# An antibody Fv against an Lrp/AsnC family regulator

The target is an Lrp/AsnC family transcriptional regulator from Candidatus Coatesbacteria.

Target sequence: MRAYVLIEVESGKVEGVFQSLKNIKEVERVDALLGPFDLIVFLEAEPYNIGSIVLNNIQSIDGVKKTTTCNVIKIRE

Starting Fv, numbered sequentially along each chain: VH: QVQLQQPGSELVRPGASVKLSCKASGYSSTLLNFHWVKQRPGQGLEWIGNIDEEDDETNYNEKFKRKATLTVDTSSNTAYMELSSLTSEDSAVYFCTVDNYTYWGQGTSVTVSS VL: DVVMTQTPLSLPVSLGDQASISCRSSQSLDPDGYPLYAHWYLQKPGQSPKLLIYKNSNRESGVPDRFSGSGSGTDFTLKISRVEAEDLGVYFCSQRLGTRPTFGGGTKLEIK

Here is the predicted structure of the unmutated complex.
């Protein structure tokens, strides 16, 4: 299962949250953004783990204000 | 925690085919991405390919694209790998693994013997 | 494919010794410019590989703290601070380009 997680971060904490996200086993990529979200994470994990990763491993990082999880879907043709 | 069950061994003749199974258990129902890995005696680990139970999408190592066929039965959470046209070079232990190579089956030892 | 080169191939130790195993990758980045990470496995005789360290330095749950990983770029190291009998076996490093892995040739940790 692939998912993107859009993350809003407390002012001044983006670098710390970025480094913490890189250490999560299921996180394939992390990018910092200009826009309404500060970071985007690409997850590769089994479907049953996505909620736990977001709740226990991402939202728990000091400085994370809000996460929005977007599961990847396939579009026919 | 996932448990992966594989048969212990298979003895097959050159030129035949064999279908190896990998049954997942230990979760409430979910869809897995099964990877297959070859290990010949005294040698390293080679990735064969994967099959995603969600959509049956497969990816193959080019080396194995004409050797291995991956399928899955979602109703039983069982992945299969069929190896065709067996030769002595196919004698190896074949592992299945899930969750980004975190959980591994015990492997099936395939012996190709004339 | 990314080539993972392990040294040494065989590492004889006495129980209680420190052990150090090196792994070098043929490249430091994937095609999109993201870092390639090393992951470490132990395969005990007759068993499947077992994940020890993921993403260079993170211990998998249940792995004793005598195991530590370090490194970045193309050079990675696994250290065992005090070797115990249950640590014997073959150690593999790997990388996962996307979800496609390549593995080092292995390092046999053995008594002597």
């Amino acid at each position: 299962m692939r998912a993107y997680v859009l993350i809003e971060v407390e002012s001044g904490k983006v670098e710390g949250v970025f480094q913490s996200l890189k250490n999560i086993k299921e996180v394939e990529r992390v990018d910092a953004l200009l826009g309404p979200f500060d970071l985007i994470v690409f997850l590769e994990a089994e479907p049953y783990n996505i909620g736990s990763i977001v709740l226990n491993n991402i939202q728990s990082i000091d400085g994370v204000k809000k996460t929005t999880t977007c599961n990847v879907i396939k579009i026919r043709e | 925690q996932v448990q992966l069950q594989q048969p212990g061994s298979e003895l097959v003749r050159p030129g035949a085919s064999v279908k190896l199974s990998c049954k997942a258990s230990g979760y409430s129902s979910t869809l897995l991405n099964f990877h297959w890995v070859k290990q010949r005696p005294g040698q390293g680990l080679e990735w064969i390919g994967n099959i995603d139970e969600e959509d049956d999408e497969t990816n193959y190592n080019e080396k194995f694209k004409r050797k291995a066929t991956l399928t899955v039965d979602t109703s039983s959470n069982t992945a299969y790998m069929e190896l065709s046209s067996l030769t002595s070079e196919d004698s190896a232990v074949y592992f299945c693994t899930v969750d980004n190579y975190t959980y591994w089956g015990q492997g099936t030892s395939v012996t190709v013997s004339s | 494919d990314v080539v993972m080169t392990q040294t040494p191939l065989s590492l004889p130790v006495s129980l209680g010794d420190q052990a150090s195993i090196s792994c070098r990758s043929s490249q430091s980045l994937d095609p999109d410019g993201y870092p390639l990470y090393a992951h470490w496995y132990l395969q005990k005789p007759g068993q499947s590989p077992k994940l020890l360290i993921y993403k260079n330095s993170n211990r998998e749950s249940g792995v004793p703290d005598r195991f530590s990983g370090s490194g970045s770029g193309t050079d990675f190291t696994l250290k065992i601070s005090r070797v115990e009998a249950e640590d014997l076996g073959v150690y593999f490093c790997s990388q996962r380009l996307g979800t496609r892995p390549t593995f080092g040739g292995g390092t046999k940790l053995e008594i002597k």

All structures and binding outcomes here are computer predictions, not measurements.

## 1. VL Asp32Ser + VL Arg96Tyr

The starting Fv is the first baseline. VL Asp32, in CDR-L1, forms a salt bridge with target Arg29, while VL Arg96, in CDR-L3, grazes target Lys25. Predicted affinity decreases. Both new residues only brush those partners, and the lost charge pair is the likeliest cost.

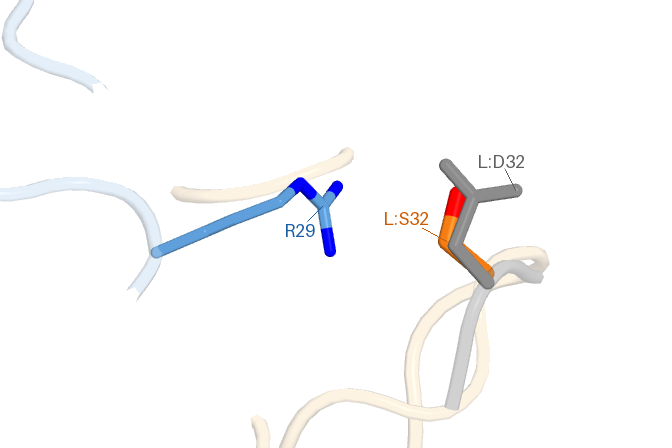
VL Asp32Ser beside target Arg29, with the old side chain gray, the new one orange and target residues blue. The close-ups each come from a single predicted structure, whose polar contacts are dashed; the text follows the consensus of the predictions, so the two can differ.

## 2. VH Asn33Thr + VH Asp99Asn

VH Asn33 (CDR-H1) and VH Asp99 (CDR-H3) make backbone hydrogen bonds with target Glu46. VH Asp99 also bonds to target Asn49 and lies near the like charge of Glu26. The mutant shows a predicted loss. The new residues merely skim target Glu44, and the Fv shifts, drawing CDR-L1 from target Arg29 and Asp31 toward Phe18 and Lys22. Losing the hold on Glu46 probably outweighs any relief of repulsion.

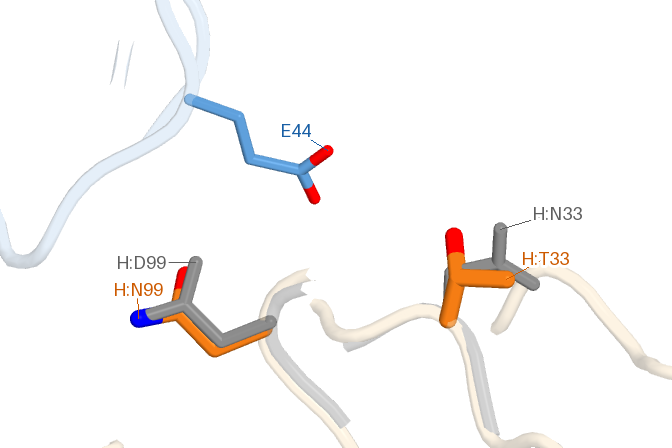
VH Asn33Thr + VH Asp99Asn near target Glu44, with the old binder overlaid on the new pose.

## 3. VH Leu32Lys + VL Asn58Tyr

VH Leu32, in CDR-H1, rests against target Glu46, and VL Asn58, in CDR-L2, against target Asn23. The predicted effect is strongly negative. No reliable pose emerges, so contacts cannot explain the result, although lysine beside a glutamate looks attractive on paper.

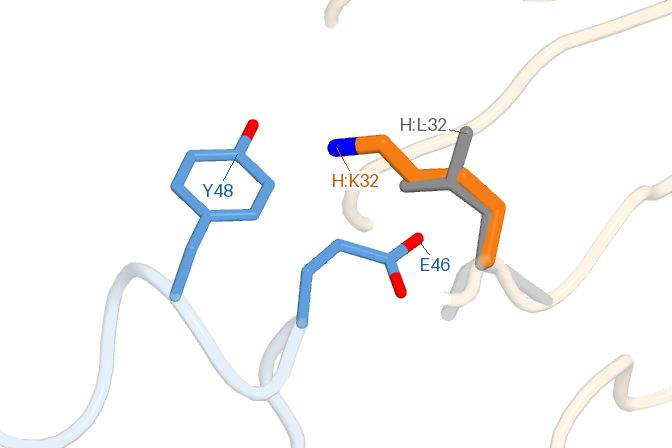
VH Leu32Lys near target Glu46 and Tyr48, with the mutant overlaid on the baseline pose.

## 4. VL Tyr34Glu + VL Asn58Thr

VL Tyr34, in CDR-L1, lies against target Arg29 and Asp31 and hydrogen-bonds to the latter. VL Asn58 contacts target Asn23. A large predicted loss follows. The placement of the Fv is uncertain, but trading an aromatic ring for a negative charge near Asp31 is a plausible cause.

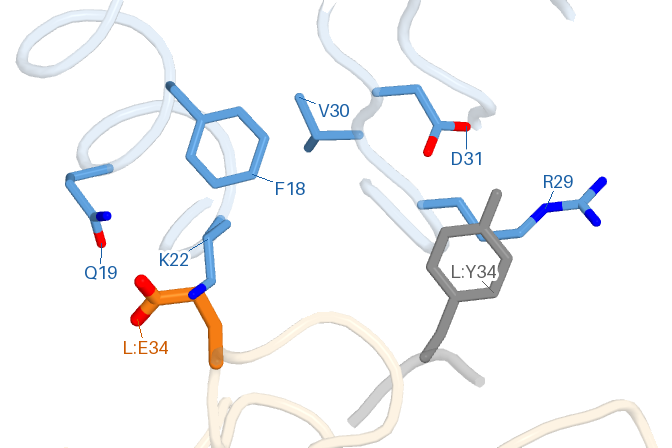
VL Tyr34Glu near target Arg29 and Asp31, with the mutant overlaid on the baseline pose.

## 5. VL Tyr34Trp + VL Tyr37Asp

VL Tyr34 spans target Arg29 and Asp31, whereas its loop neighbor VL Tyr37 hardly reaches target Lys22. Predicted affinity falls. The tryptophan settles on target Glu28 and Arg29 without bonding to Asp31, and the aspartate finds no stable partner. The VL Asp32 salt bridge and the VL Lys55 bond to target Ile24 also disappear, suggesting that the pair disturbs the surrounding fit.

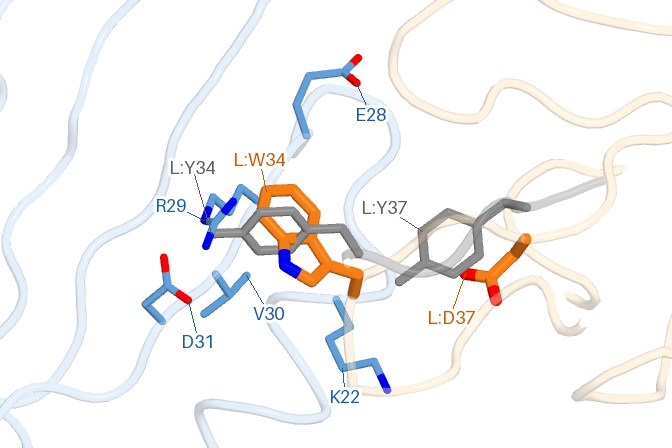
VL Tyr34Trp + VL Tyr37Asp with target Lys22, Glu28, Arg29 and Asp31.

## 6. VL Tyr54Gln + VL Lys55Asn

The framework residue VL Tyr54 lies against target Lys25. VL Lys55, in CDR-L2, hydrogen-bonds to the backbone of target Lys22, Ile24 and Val27. The predicted loss is large, and no dependable pose remains. Lysine's ammonium group suits a cluster of backbone carbonyls, which the shorter, neutral asparagine probably cannot serve. Removing the ring may add to the cost.

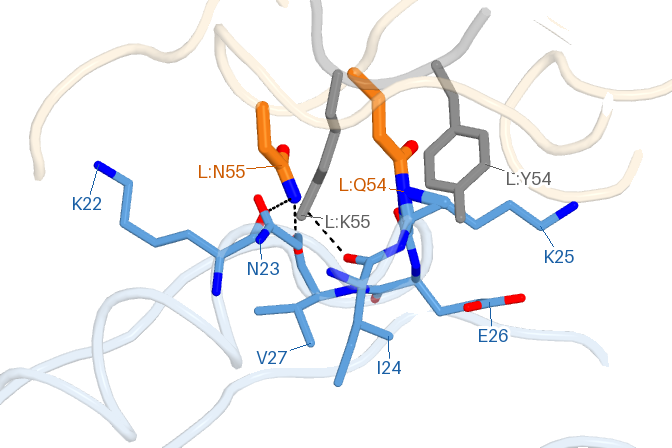
VL Tyr54Gln + VL Lys55Asn beside target Lys22 through Val27.

## 7. VH Leu32Phe + VL Tyr54Phe

VH Leu32 contacts target Glu46, and VL Tyr54 contacts target Lys25. Predicted affinity increases, making this mutant the baseline. VH Phe32 reaches target Tyr48 as well as Glu46, VH Asp99 gains a hydrogen bond to Tyr48, and VL Phe54 stays on Lys25. Broader packing at VH 32 may explain the gain, though neither replacement is tested alone.

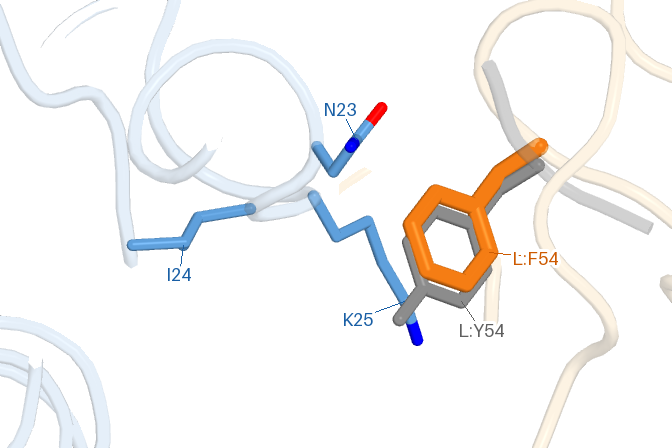
VL Tyr54Phe beside target Asn23, Ile24 and Lys25.

## 8. VH Asp99Ser + VH Asn100His

In CDR-H3, VH Asp99 bonds to target Glu46 and Tyr48 but sits close to acidic Glu26. VH Asn100 bonds to the backbone of target Glu44. The result is a predicted gain, and both replacements join the baseline.

The serine keeps the backbone bond with Glu46 and adds a further hydrogen bond to it. The histidine keeps the Glu44 bond while packing against target Lys25, Glu26 and Glu44. Elsewhere, VL Asn58 gains a bond to target Asn23, and VH Asn33 loses its bond to Glu46. A small neutral donor and a polar ring appear to suit this acidic patch.

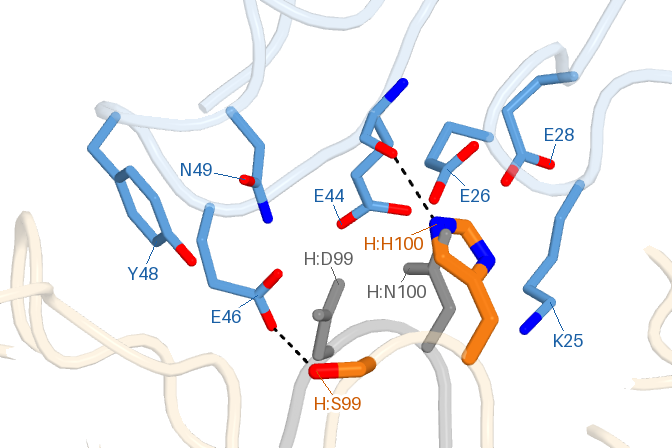
VH Asp99Ser + VH Asn100His among target Lys25, Glu26, Glu44 and Glu46.

## 9. VH Phe32Trp + VH Ser99Tyr

VH Phe32 rests on target Glu46, to which VH Ser99 hydrogen-bonds. Predicted affinity decreases sharply. The tryptophan still meets Glu46, but the tyrosine bonds to target Glu26 and Asn49 instead. VH Thr30 leaves target Tyr48, and VL Tyr34 leaves target Asp31. The added bulk probably pushes established contacts apart.

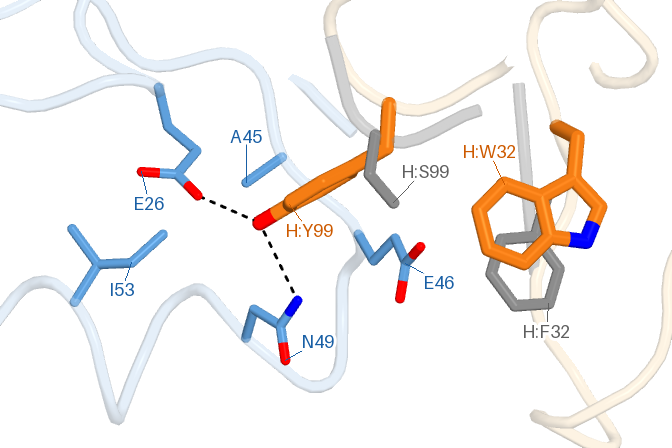
VH Phe32Trp + VH Ser99Tyr with target Glu26, Ala45, Glu46 and Asn49.

## 10. VH Leu31Ile + VH Ser99Asp

VH Leu31, in CDR-H1, lightly touches target Glu46 and Pro47, while VH Ser99 bonds to Glu46. The predicted effect is negative. The isoleucine packs against Pro47 and VH His100 gains a bond to target Glu28, but VH Glu54 leaves target Met1. The aspartate puts negative charge near target Glu26 and Glu46, making repulsion a likely contributor.

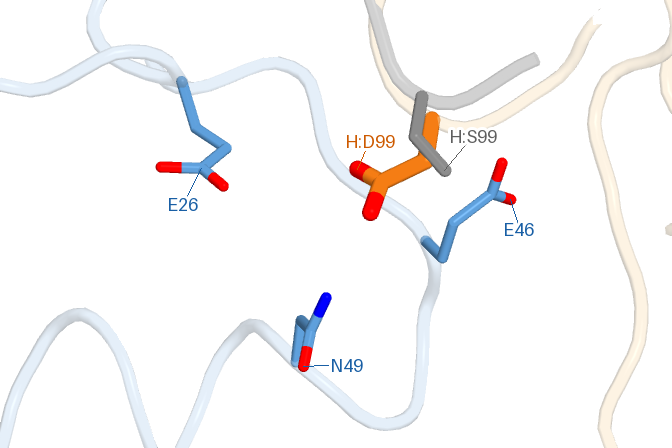
VH Ser99Asp near target Glu26, Glu46 and Asn49.

## 11. VH Ser99Gly + VL Tyr34Gly

This mutant strips the side chains from VH Ser99, which bonds to target Glu46, and VL Tyr34, which covers target Arg29 and Asp31. It brings a large predicted loss. VH Gly99 retains only the backbone bond, VL Gly34 just grazes target Lys22, and VH Asp55 loses its salt bridge with target Lys74. The missing ring and hydroxyls probably matter, and glycine may also loosen the loops.

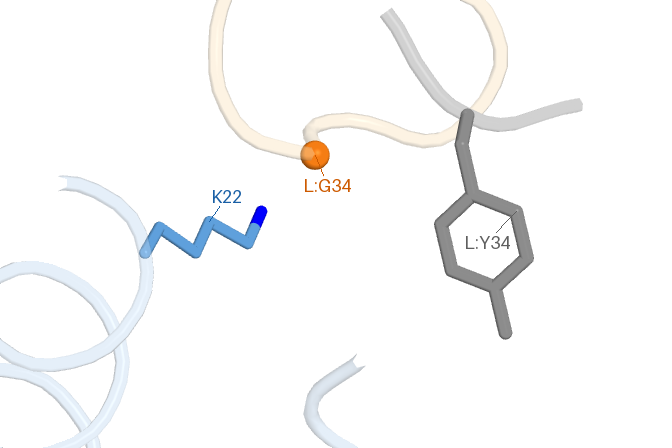
VL Tyr34Gly near target Lys22, with the old binder overlaid on the new pose.

## 12. VH His100Asn + VL Tyr37Val

VH His100 nestles among target Lys25, Glu26 and Glu44, and VL Tyr37 brushes target Lys22. Predicted affinity drops. The asparagine preserves only the bond to the Glu44 backbone, and the valine makes no lasting contact. VL Leu97 now meets Lys25, but VH Asp55 and VH Glu57 lose their salt bridges with target Lys74. The histidine ring may help seat the heavy chain.

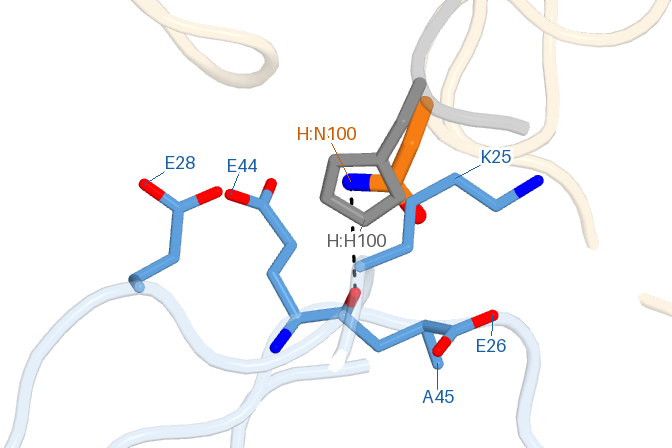
VH His100Asn among target Lys25, Glu26 and Glu44.

## 13. VH His100Ala + VL Lys55Arg

VH His100 packs beside target Glu44, while VL Lys55 engages the target backbone at Lys22, Ile24 and Val27. The predicted effect is strongly negative, with no trustworthy pose to inspect. Alanine gives up the ring, and arginine's broad, flat tip may not fit where lysine's does. Either could be responsible.

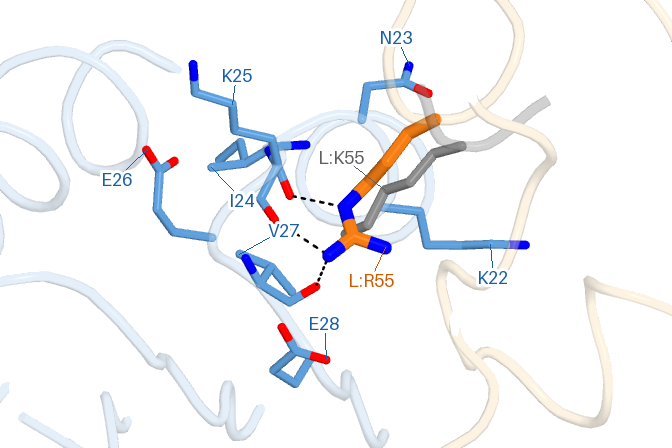
VL Lys55Arg beside target Lys22 through Glu28.

## 14. VH Thr30Glu + VH Glu57Ser

VH Thr30, in CDR-H1, packs against target Tyr48. VH Glu57, in CDR-H2, forms salt bridges with target Arg2 and Lys74. The outcome is a predicted loss. The new glutamate only skims target Tyr48 and Asn49, and the serine has no consistent partner, so weaker packing and lost charge pairing may both contribute.

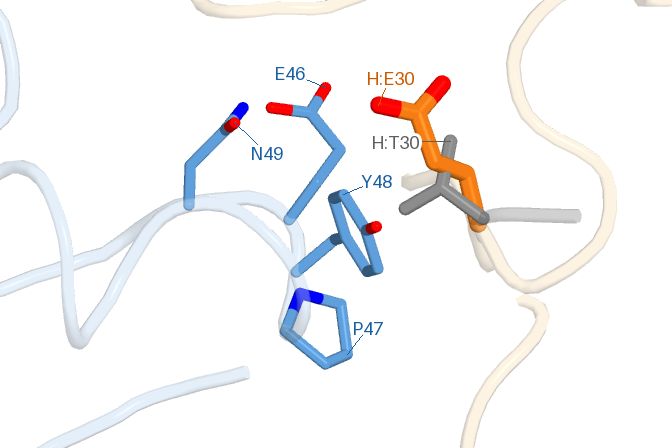
VH Thr30Glu near target Glu46, Pro47, Tyr48 and Asn49.

## 15. VL Phe54Tyr + VL Arg96Lys

VL Phe54 lies against target Lys25, and VL Arg96 has no persistent target contact in this baseline. Predicted affinity increases, and the mutant becomes the baseline. The restored tyrosine packs on Lys25 as before, while VL Lys96 forms a salt bridge with target Glu28. That new pairing is the likelier source of the gain, although its effect is not isolated.

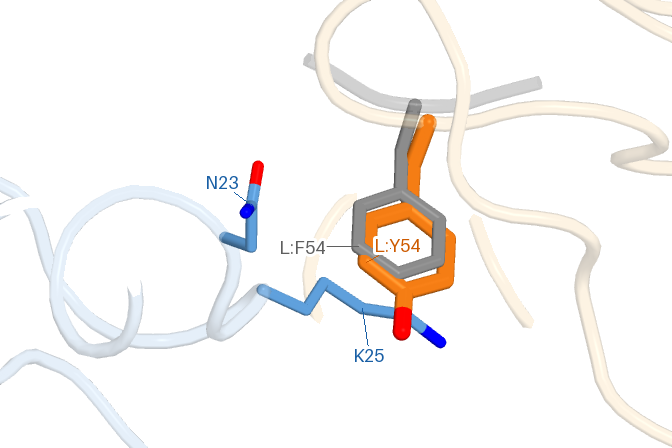
VL Phe54Tyr beside target Asn23 and Lys25.

## The final design

Mutant 15 is the best overall, with a confidently modelled interface and a large predicted gain over the start. It carries VH Leu32Phe + VH Asp99Ser + VH Asn100His + VL Arg96Lys.

Final sequence: VH: QVQLQQPGSELVRPGASVKLSCKASGYSSTLFNFHWVKQRPGQGLEWIGNIDEEDDETNYNEKFKRKATLTVDTSSNTAYMELSSLTSEDSAVYFCTVSHYTYWGQGTSVTVSS VL: DVVMTQTPLSLPVSLGDQASISCRSSQSLDPDGYPLYAHWYLQKPGQSPKLLIYKNSNRESGVPDRFSGSGSGTDFTLKISRVEAEDLGVYFCSQKLGTRPTFGGGTKLEIK

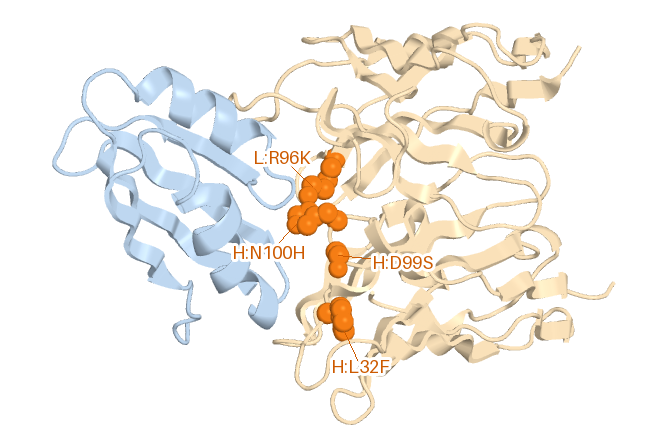
The final complex, with the target pale blue, the binder pale orange and side chains that differ from the start as orange spheres.

## What this target wants from a binder

Because replacements come in pairs, preferences at single positions remain inferences. At the acidic patch of target Glu26, Glu44 and Glu46, the predictions favor a small neutral hydrogen-bond donor at VH 99, histidine at VH 100 and phenylalanine at VH 32. Nearby, VH Thr30 supplies packing against target Tyr48.

On the light chain, they favor lysine at VL 55 for the target backbone around Lys22 to Val27, an aromatic ring at VL 54 against target Lys25, and tyrosine at VL 34 across target Arg29 and Asp31. Complementary charges complete the site: VL Asp32 with target Arg29, VL Lys96 with target Glu28, and VH Asp55 and VH Glu57 with target Lys74.

The predictions disfavor negative charge at VH 99, extra bulk at VH 32 and VH 99 together, and the loss of established salt bridges. Every mutant that replaces VL Tyr34 or VL Lys55 shows a predicted loss, even when the new residue keeps the aromatic character or the charge.